On its target, a bacterial HTH deoR-type domain-containing protein, this nanobody covers a surface built from helices, loops and short stretches of strand. Exposed backbone lies among charged and polar side chains, offering both hydrogen-bond partners and places to pack.

Target sequence: MFKAERQQKILARMQETTSVTVKDLAKVFSTSPITIRRDLIELGELGLLERTHGGAVAAQEVFAEGSARYEMYNYGERNDQQAQEKAAIAECAAQFISDGDNILINGGTTAHALAQALRGHQNLYVITNGLSVANVLGQGLHANVYVLAGRLDARKQATVSRPSDEGLPHLQVREAFLGVHALSAQGIYMRDPEDADMNKAFMGAASRVTVLADYTKLHAFASFRINDWSSVQRLVTDAKADPDILNLLRQQGVEVVVAA

Starting nanobody: QVQLVESGGGVVQPGRSLRLSCAASGFTSGIKNMGWYRQAPGKQRELVARIWVFDGEINYADSVKGRFTISRDNSKNTMYLQMNSLKPEDTAVYYCAAVFWNVEGYLVKHWGQGTQVTVSS

Structure prediction before any mutation:
Amino acid sequence: MFKAERQQKILARMQETTSVTVKDLAKVFSTSPITIRRDLIELGELGLLERTHGGAVAAQEVFAEGSARYEMYNYGERNDQQAQEKAAIAECAAQFISDGDNILINGGTTAHALAQALRGHQNLYVITNGLSVANVLGQGLHANVYVLAGRLDARKQATVSRPSDEGLPHLQVREAFLGVHALSAQGIYMRDPEDADMNKAFMGAASRVTVLADYTKLHAFASFRINDWSSVQRLVTDAKADPDILNLLRQQGVEVVVAA
Amino acid sequence: QVQLVESGGGVVQPGRSLRLSCAASGFTSGIKNMGWYRQAPGKQRELVARIWVFDGEINYADSVKGRFTISRDNSKNTMYLQMNSLKPEDTAVYYCAAVFWNVEGYLVKHWGQGTQVTVSS
């Protein structure tokens, strides 16, 4: 079991109980007490739990729904998950972007991977709400990056705003590249209603829409639909994606590109 | 008020042709795409053909490729579906649909009432 997976399961267990012990966790995960102590030290240093003599107790403010600290930790873990798949998707999606293009990239870890793949492109004009996207592209000498204002969502490392408050109806781009939390034959989804609304506005600002999603998004759940597939030109996904779902999307007129 | 009115449906023998029309009116903002969908009894509604207004890109369902042709008369805001070499499997209610920007700037989808196409010997 990877360290990151074990630490996530420790935090999940603590959401159900008020405390854990090193002894019990070592048994649960079939590992040494030394390993568990190191995990609890690391999580405690992140402020995700409070260490005790023989274990840890839940940090109450961390496990509240919507806790920014818990969501920032989860963003870091998501960025490392499926890194090879995200890189392959990003390299493939970058092939649809030419020097001098006017594009929009949203926030999230797959959008971050696209930004990394675009560092070699010249004279891009990029609109984004993604802080990590802006940071990667803003370090280049040949990209003009416009960052959309709004409230920081630590979970996504992105700004979020009401479309009417930011004047998004005045925004026009050739193509939007959107990472999503989930997708199905019925459409594309986000876990948060504000994020779904913002991405609806992004789709409205773009002449073309390309969705970026690794294979895990085909089986994920998210409650808030951005739109059905009738407004989407292309999906870029990785080779592990379920071919039956991909065929259903092709039947809806979506160009499905599988990154190697 | 946004309206999509289909016409041209009917009963035909296998191998014959029909031309469907969809007249669009009442749009306050631009149309992103228009298309034809169909729903056979007991089946889910499926895309038949779609045209993207920005660049004229066209998508066809595999089952109709080479037999059906979508076109649009921009001056009359009317979309057509030429259906050649019709098969019994093409029997369905055919719906016109448009994706457009509403007054709030979001993309929304509007459906016509549908027109019946029946292909039988």

Nothing here is measured in a lab: the structures, and the verdict on each mutant, are computed. Numbering runs sequentially along each chain rather than by an antibody scheme, and every residue named above position 121 belongs to the target. Each mutant is made from and compared with the reference, the best design so far, beginning with the starting nanobody.

## Mutant 1: W52Q/K109E

What happens when W52Q in CDR2 is combined with K109E in CDR3?

Prediction: Computed binding goes down sharply. In the reference, binder Trp52 rests against target Ser231, Val232 and Gln233, while Lys109 forms a salt bridge with Asp228. The mutant has no reliable pose. A lost aromatic surface and a reversed charge could both contribute.

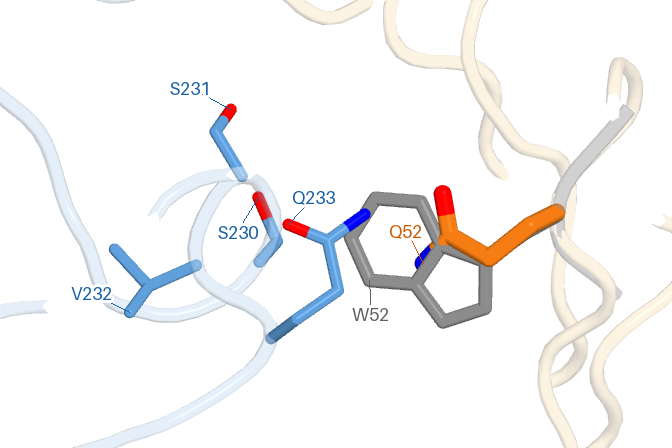
W52Q is overlaid on the reference pose near target Ser230 to Gln233, with the old side chain gray, the new one orange and target residues blue. In every panel, a dashed line is a polar contact in that particular model; only those that persist from model to model count as bonds in the text.

## Mutant 2: W52S/N59V

How does the CDR2 pair W52S/N59V fare?

Prediction: A large predicted loss. Serine is probably too small to cover the patch under binder Trp52, and valine replaces the Asn59 that lies against target Gly253. The complex is too uncertain to show new contacts, and the two effects cannot be separated.

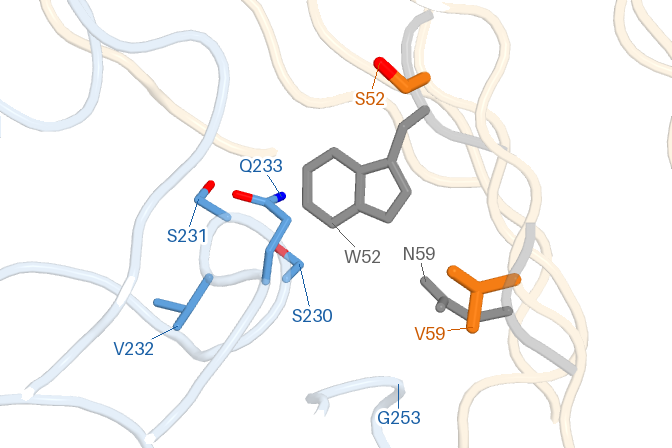
W52S/N59V is shown with target Ser230 to Gln233 and Gly253.

## Mutant 3: L107F

What does an aromatic ring in CDR3, through L107F, do?

Prediction: Predicted affinity falls steeply. Binder Leu107 fits against target Met203 and Gly204, whereas the phenylalanine version cannot be placed with confidence. Both side chains are hydrophobic, so the likely problem is the ring's size and shape.

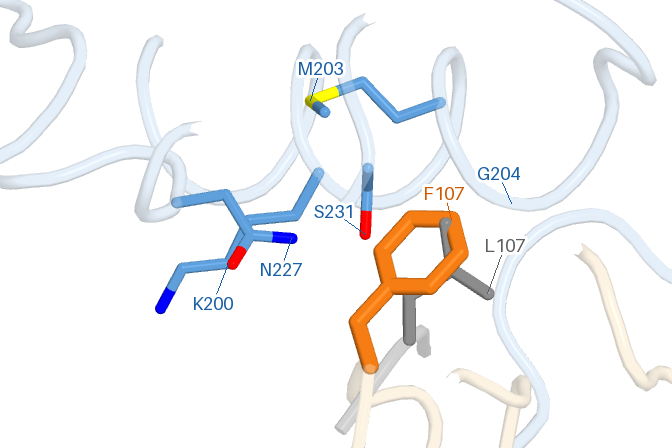
L107F appears beside target Lys200, Met203, Gly204, Asn227 and Ser231.

## Mutant 4: D55R/Y106K

What follows from adding positive charge with D55R/Y106K?

Prediction: This pair is expected to reduce affinity greatly. Binder Asp55 pairs with target Arg208, and Tyr106 lies against Pro163, Lys200 and Ala201. Each replacement would bring a positive charge near a positive target residue. Repulsion is plausible, though no dependable pose emerges to confirm it.

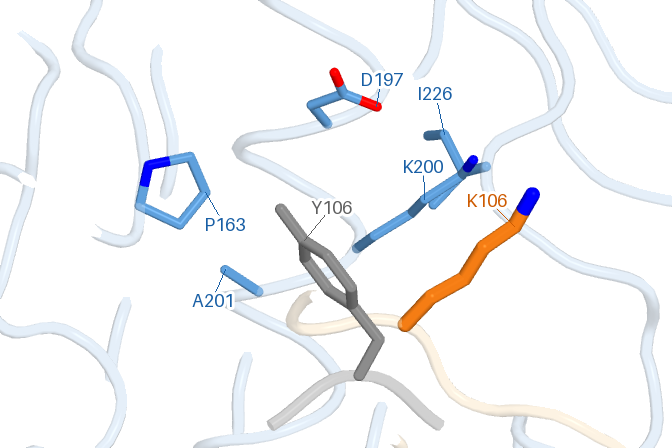
Y106K is overlaid on the reference pose near target Pro163, Asp197, Lys200 and Ala201.

## Mutant 5: R50T

How does R50T, a short polar replacement in CDR2, compare?

Prediction: Predicted affinity decreases sharply. Binder Arg50 hydrogen-bonds to the backbone of target Gln252 and Gly253. Threonine probably cannot reach that far, and the mutant's placement is uncertain.

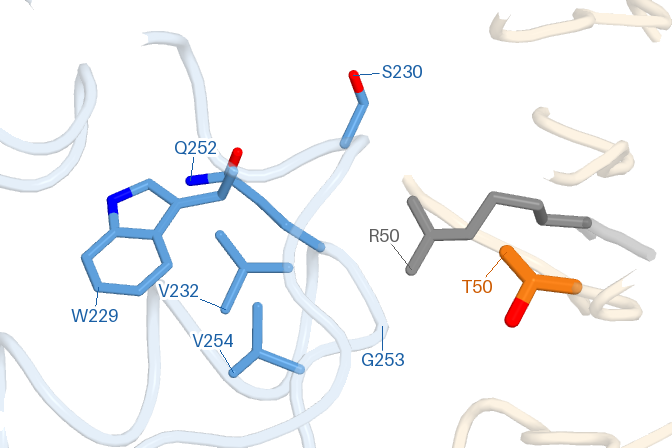
R50T is shown with target residues including Ser230, Gln252 and Gly253.

## Mutant 6: R50Y

What about a bulky side chain at the same position, R50Y?

Prediction: The predicted loss is again large. Tyrosine is longer than threonine, yet it gives no trustworthy pose either. Its rigid ring and lone hydroxyl seem a poor substitute for the hydrogen-bond donors that arginine offers the target backbone.

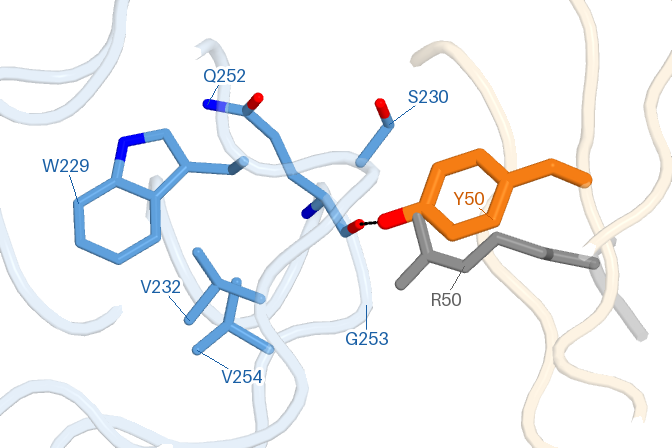
R50Y appears near target Trp229, Ser230, Gln252 and Gly253.

## Mutant 7: R50N

And how does an amide, R50N, perform?

Prediction: Computed binding goes far down, leaving no reliable arrangement to inspect. Asparagine can donate hydrogen bonds, but it is short and neutral. Together, the replacements at binder position 50 suggest a need for arginine's combination of reach, donors and positive charge.

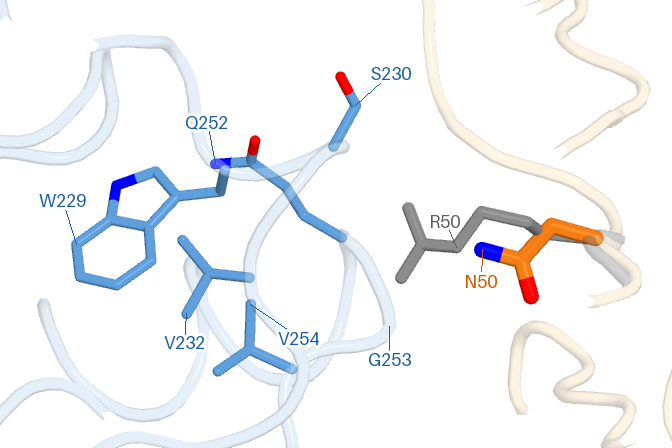
R50N is overlaid on the reference pose near target Ser230, Gln252 and Gly253.

## Mutant 8: D55E

What does lengthening a CDR2 acid by one carbon, D55E, do?

Prediction: Predicted affinity rises sharply, and this mutant becomes the reference. Binder Asp55 forms a salt bridge with target Arg208, while Glu55 packs against it instead. Elsewhere, the backbone of binder Leu107 gains a hydrogen bond to target Asn227. The longer side chain may let the nanobody settle differently, but these contacts do not fully explain so large an effect.

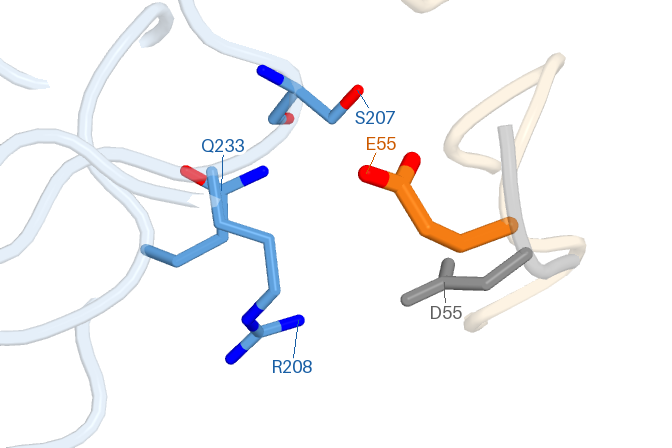
D55E is shown beside target Ser207, Arg208 and Gln233.

## Mutant 9: F54G

With Glu55 in place, what comes of removing the neighbouring side chain through F54G?

Prediction: A large predicted loss follows. Binder Phe54 only grazes target Ser207 in the reference, so that contact hardly accounts for the result, and the mutant has no settled pose. Glycine may make CDR2 too flexible to hold its shape.

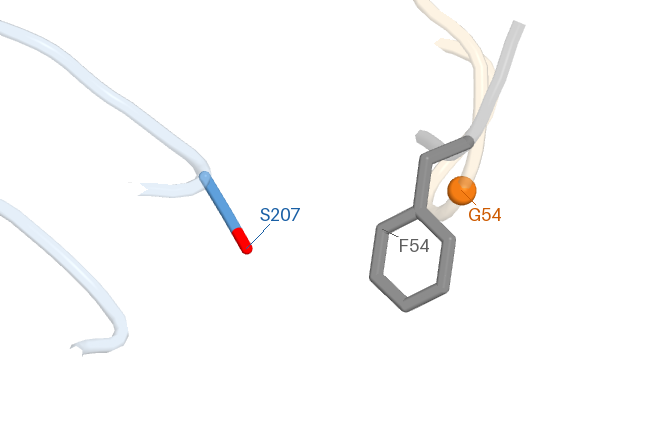
F54G appears next to target Ser207.

## Mutant 10: W52F

How does exchanging one aromatic for another, W52F, turn out?

Prediction: Predicted affinity falls a long way. Binder Trp52 spans target Ser231, Val232 and Gln233, and with phenylalanine the docking becomes uncertain. Being aromatic is apparently insufficient, which points to tryptophan's larger ring system.

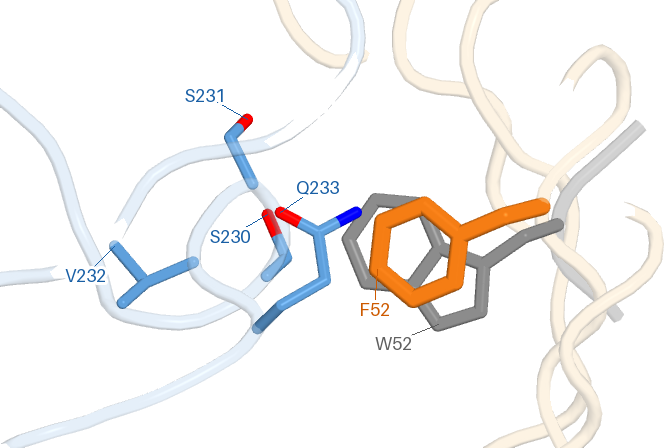
W52F is shown against target Ser230 to Gln233.

## Mutant 11: F100V/E104S

What is the effect of two smaller CDR3 residues, F100V/E104S?

Prediction: Computed binding goes up, and both replacements join the reference. Neither position holds a steady target contact before or after, so contacts offer no explanation. A change in loop shape or charge might be responsible, but neither replacement can be credited alone.

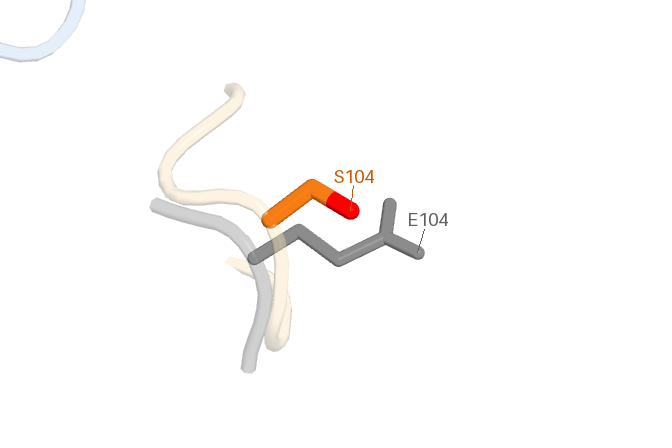
E104S is shown with no target residue close enough to draw.

## Mutant 12: E55D/K109R

What happens with E55D/K109R, which preserves both charges?

Prediction: Predicted affinity decreases greatly. Binder Asp55 regains its salt bridge with target Arg208, and Arg109 keeps the bridge to Asp228 while touching Ser230. Among other shifts, binder Lys32 trades a hydrogen bond to the backbone of target Ser207 for one to Met203. These contacts do not explain the loss. It fits the earlier preference for Glu55, but K109R is never tested alone.

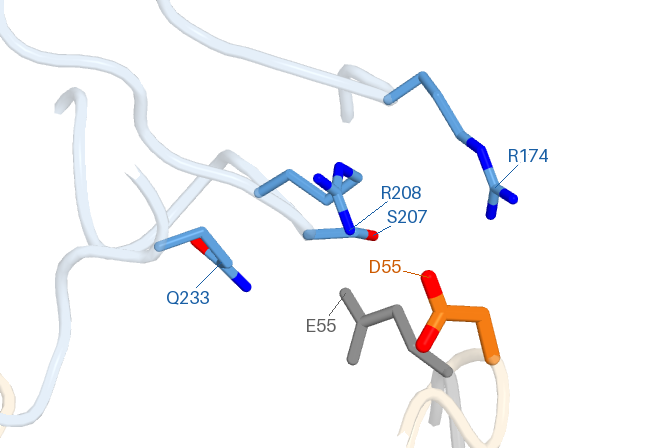
E55D appears with target Arg174, Ser207, Arg208 and Gln233.

## Mutant 13: W52Q

What does W52Q do by itself?

Prediction: It is expected to reduce affinity severely. The tryptophan that covers target Ser231 to Gln233 is gone, and no credible pose remains. This replacement is therefore damaging even without K109E, probably because glutamine lacks a broad, flat face.

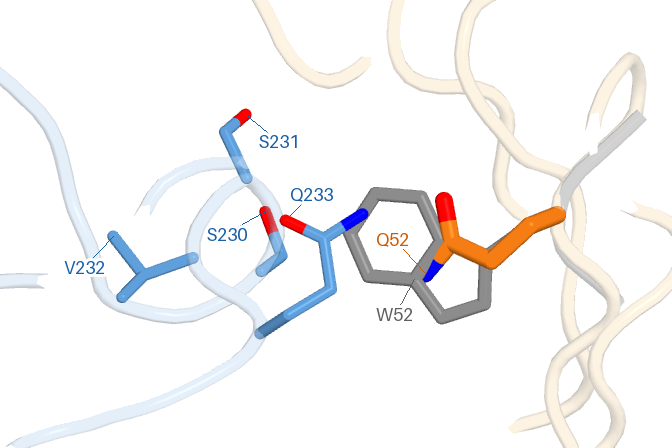
W52Q is overlaid on the reference pose beside target Ser230 to Gln233.

## Mutant 14: K32N

How does the nanobody respond to K32N in CDR1?

Prediction: Computed binding goes down steeply. Binder Lys32 hydrogen-bonds to the backbone of target Ala206 and Ser207, whereas Asn32 makes no lasting contact, presumably because it is too short. An added bond from binder Arg50 to the backbone of target Gly253 does not compensate.

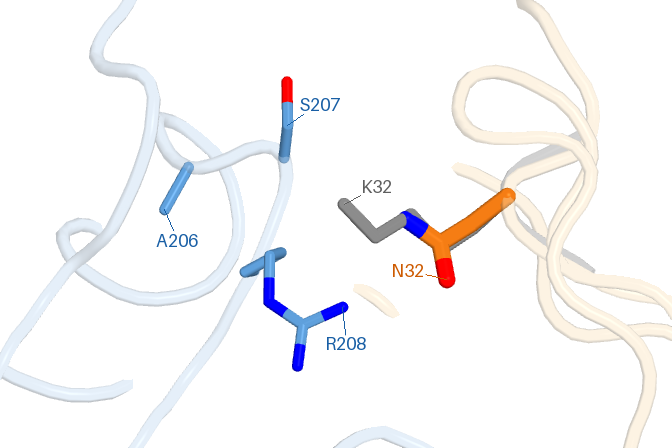
K32N is shown near target Ala206, Ser207 and Arg208.

## Mutant 15: W101R

What comes of trading a CDR3 aromatic for a positive charge, W101R?

Prediction: Predicted affinity increases, making this the new reference. Binder Trp101 touches target Gly204 and hydrogen-bonds to its backbone. Arg101 keeps both interactions, adds bonds to the backbone of Leu168, Pro169 and Leu171, and packs against Pro169 and Ala205. Its guanidinium group likely suits the carbonyl oxygens exposed where a helix ends.

CDR2 contacts shift too. Binder Phe54 now meets target Arg174 and Arg208, Glu55 stops packing against Arg208, and Glu57 comes near the like-charged Glu255. In CDR1, Lys32 loses its bond to target Ser207.

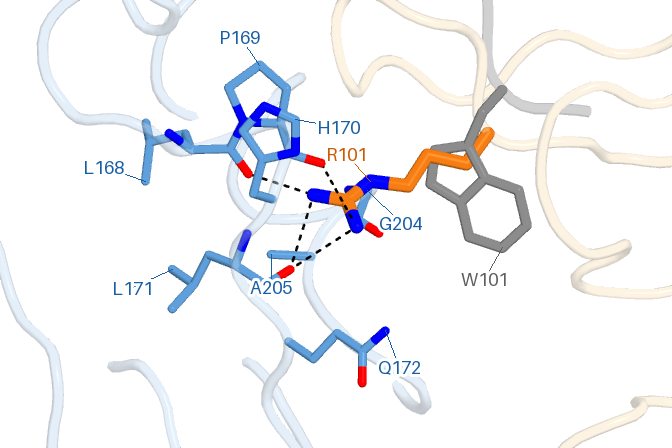
W101R appears among target Leu168 to Gln172, Gly204 and Ala205.

## Mutant 16: G105A/L107F

What does extra bulk in CDR3, through G105A/L107F, bring?

Prediction: A large predicted loss. Binder Gly105 lightly brushes target Pro169, Lys200, Ala201 and Gly204, while Ala105 rests on Pro169. Phe107 still meets target Met203 and Gly204 but lacks Leu107's backbone bond to Asn227, and several CDR2 contacts rearrange. Crowding would fit the earlier L107F result, although alanine may contribute.

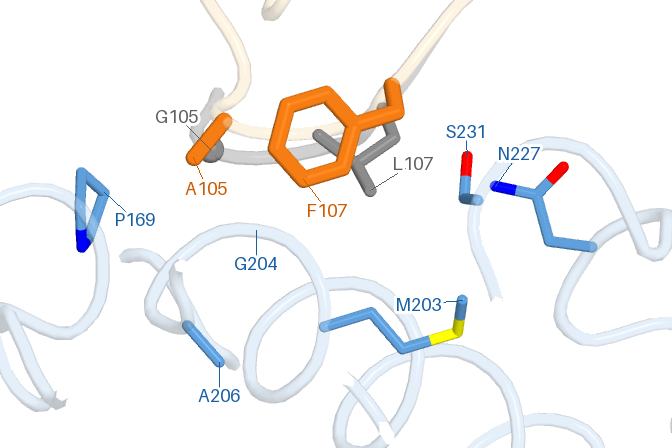
G105A/L107F is shown with target Pro169, Met203, Gly204 and Asn227.

## Mutant 17: S104N

How does the polar replacement S104N in CDR3 compare?

Prediction: Predicted affinity is essentially unchanged, and the reference keeps Ser104. Both side chains only skim target Pro169, suggesting that this position sits at the rim of the interface.

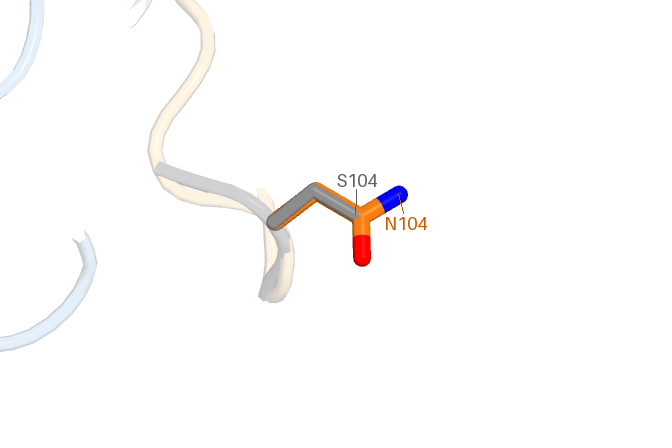
S104N is shown without target residues, as none is near enough to draw.

## What the target asks of a binder

The best design carries D55E/F100V/W101R/E104S, a large predicted gain over the start, and its interface is modelled with confidence.

Final nanobody: QVQLVESGGGVVQPGRSLRLSCAASGFTSGIKNMGWYRQAPGKQRELVARIWVFEGEINYADSVKGRFTISRDNSKNTMYLQMNSLKPEDTAVYYCAAVVRNVSGYLVKHWGQGTQVTVSS

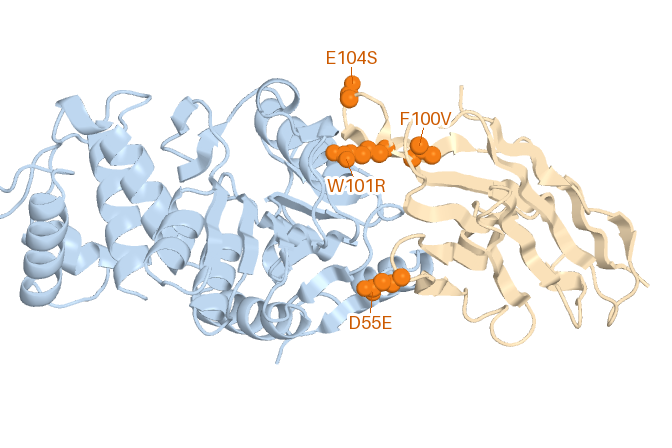
The whole final complex shows the target in pale blue and the binder in pale orange, with side chains that differ from the start as orange spheres.

The predictions favor long, positively charged side chains that reach the target's backbone. Binder Lys32 bonds to Ala206 and Ser231, Arg50 to Gln252, and Arg101 to Leu168, Pro169, Leu171 and Gly204. They also favor specific packing shapes: tryptophan at binder position 52 over target Ser231 to Gln233, leucine at 107 against Met203 and Gly204, and phenylalanine at 54 beside Arg174, Ser207 and Arg208.

Complementary charges complete the modelled interface. Binder Glu55, preferred over aspartate, pairs with target Arg174, Glu57 with Arg208, and Lys109 with Asp228. Binder Asn59, Tyr106 and Lys109 change only in double mutants, so their individual importance is less certain, while position 104 accepts serine or asparagine.

The predictions argue against neutral replacements for binder Lys32 or Arg50, a smaller residue at 52, glycine at 54 and phenylalanine at 107. More tentatively, they also disfavor reversing the charge at 55 or 109.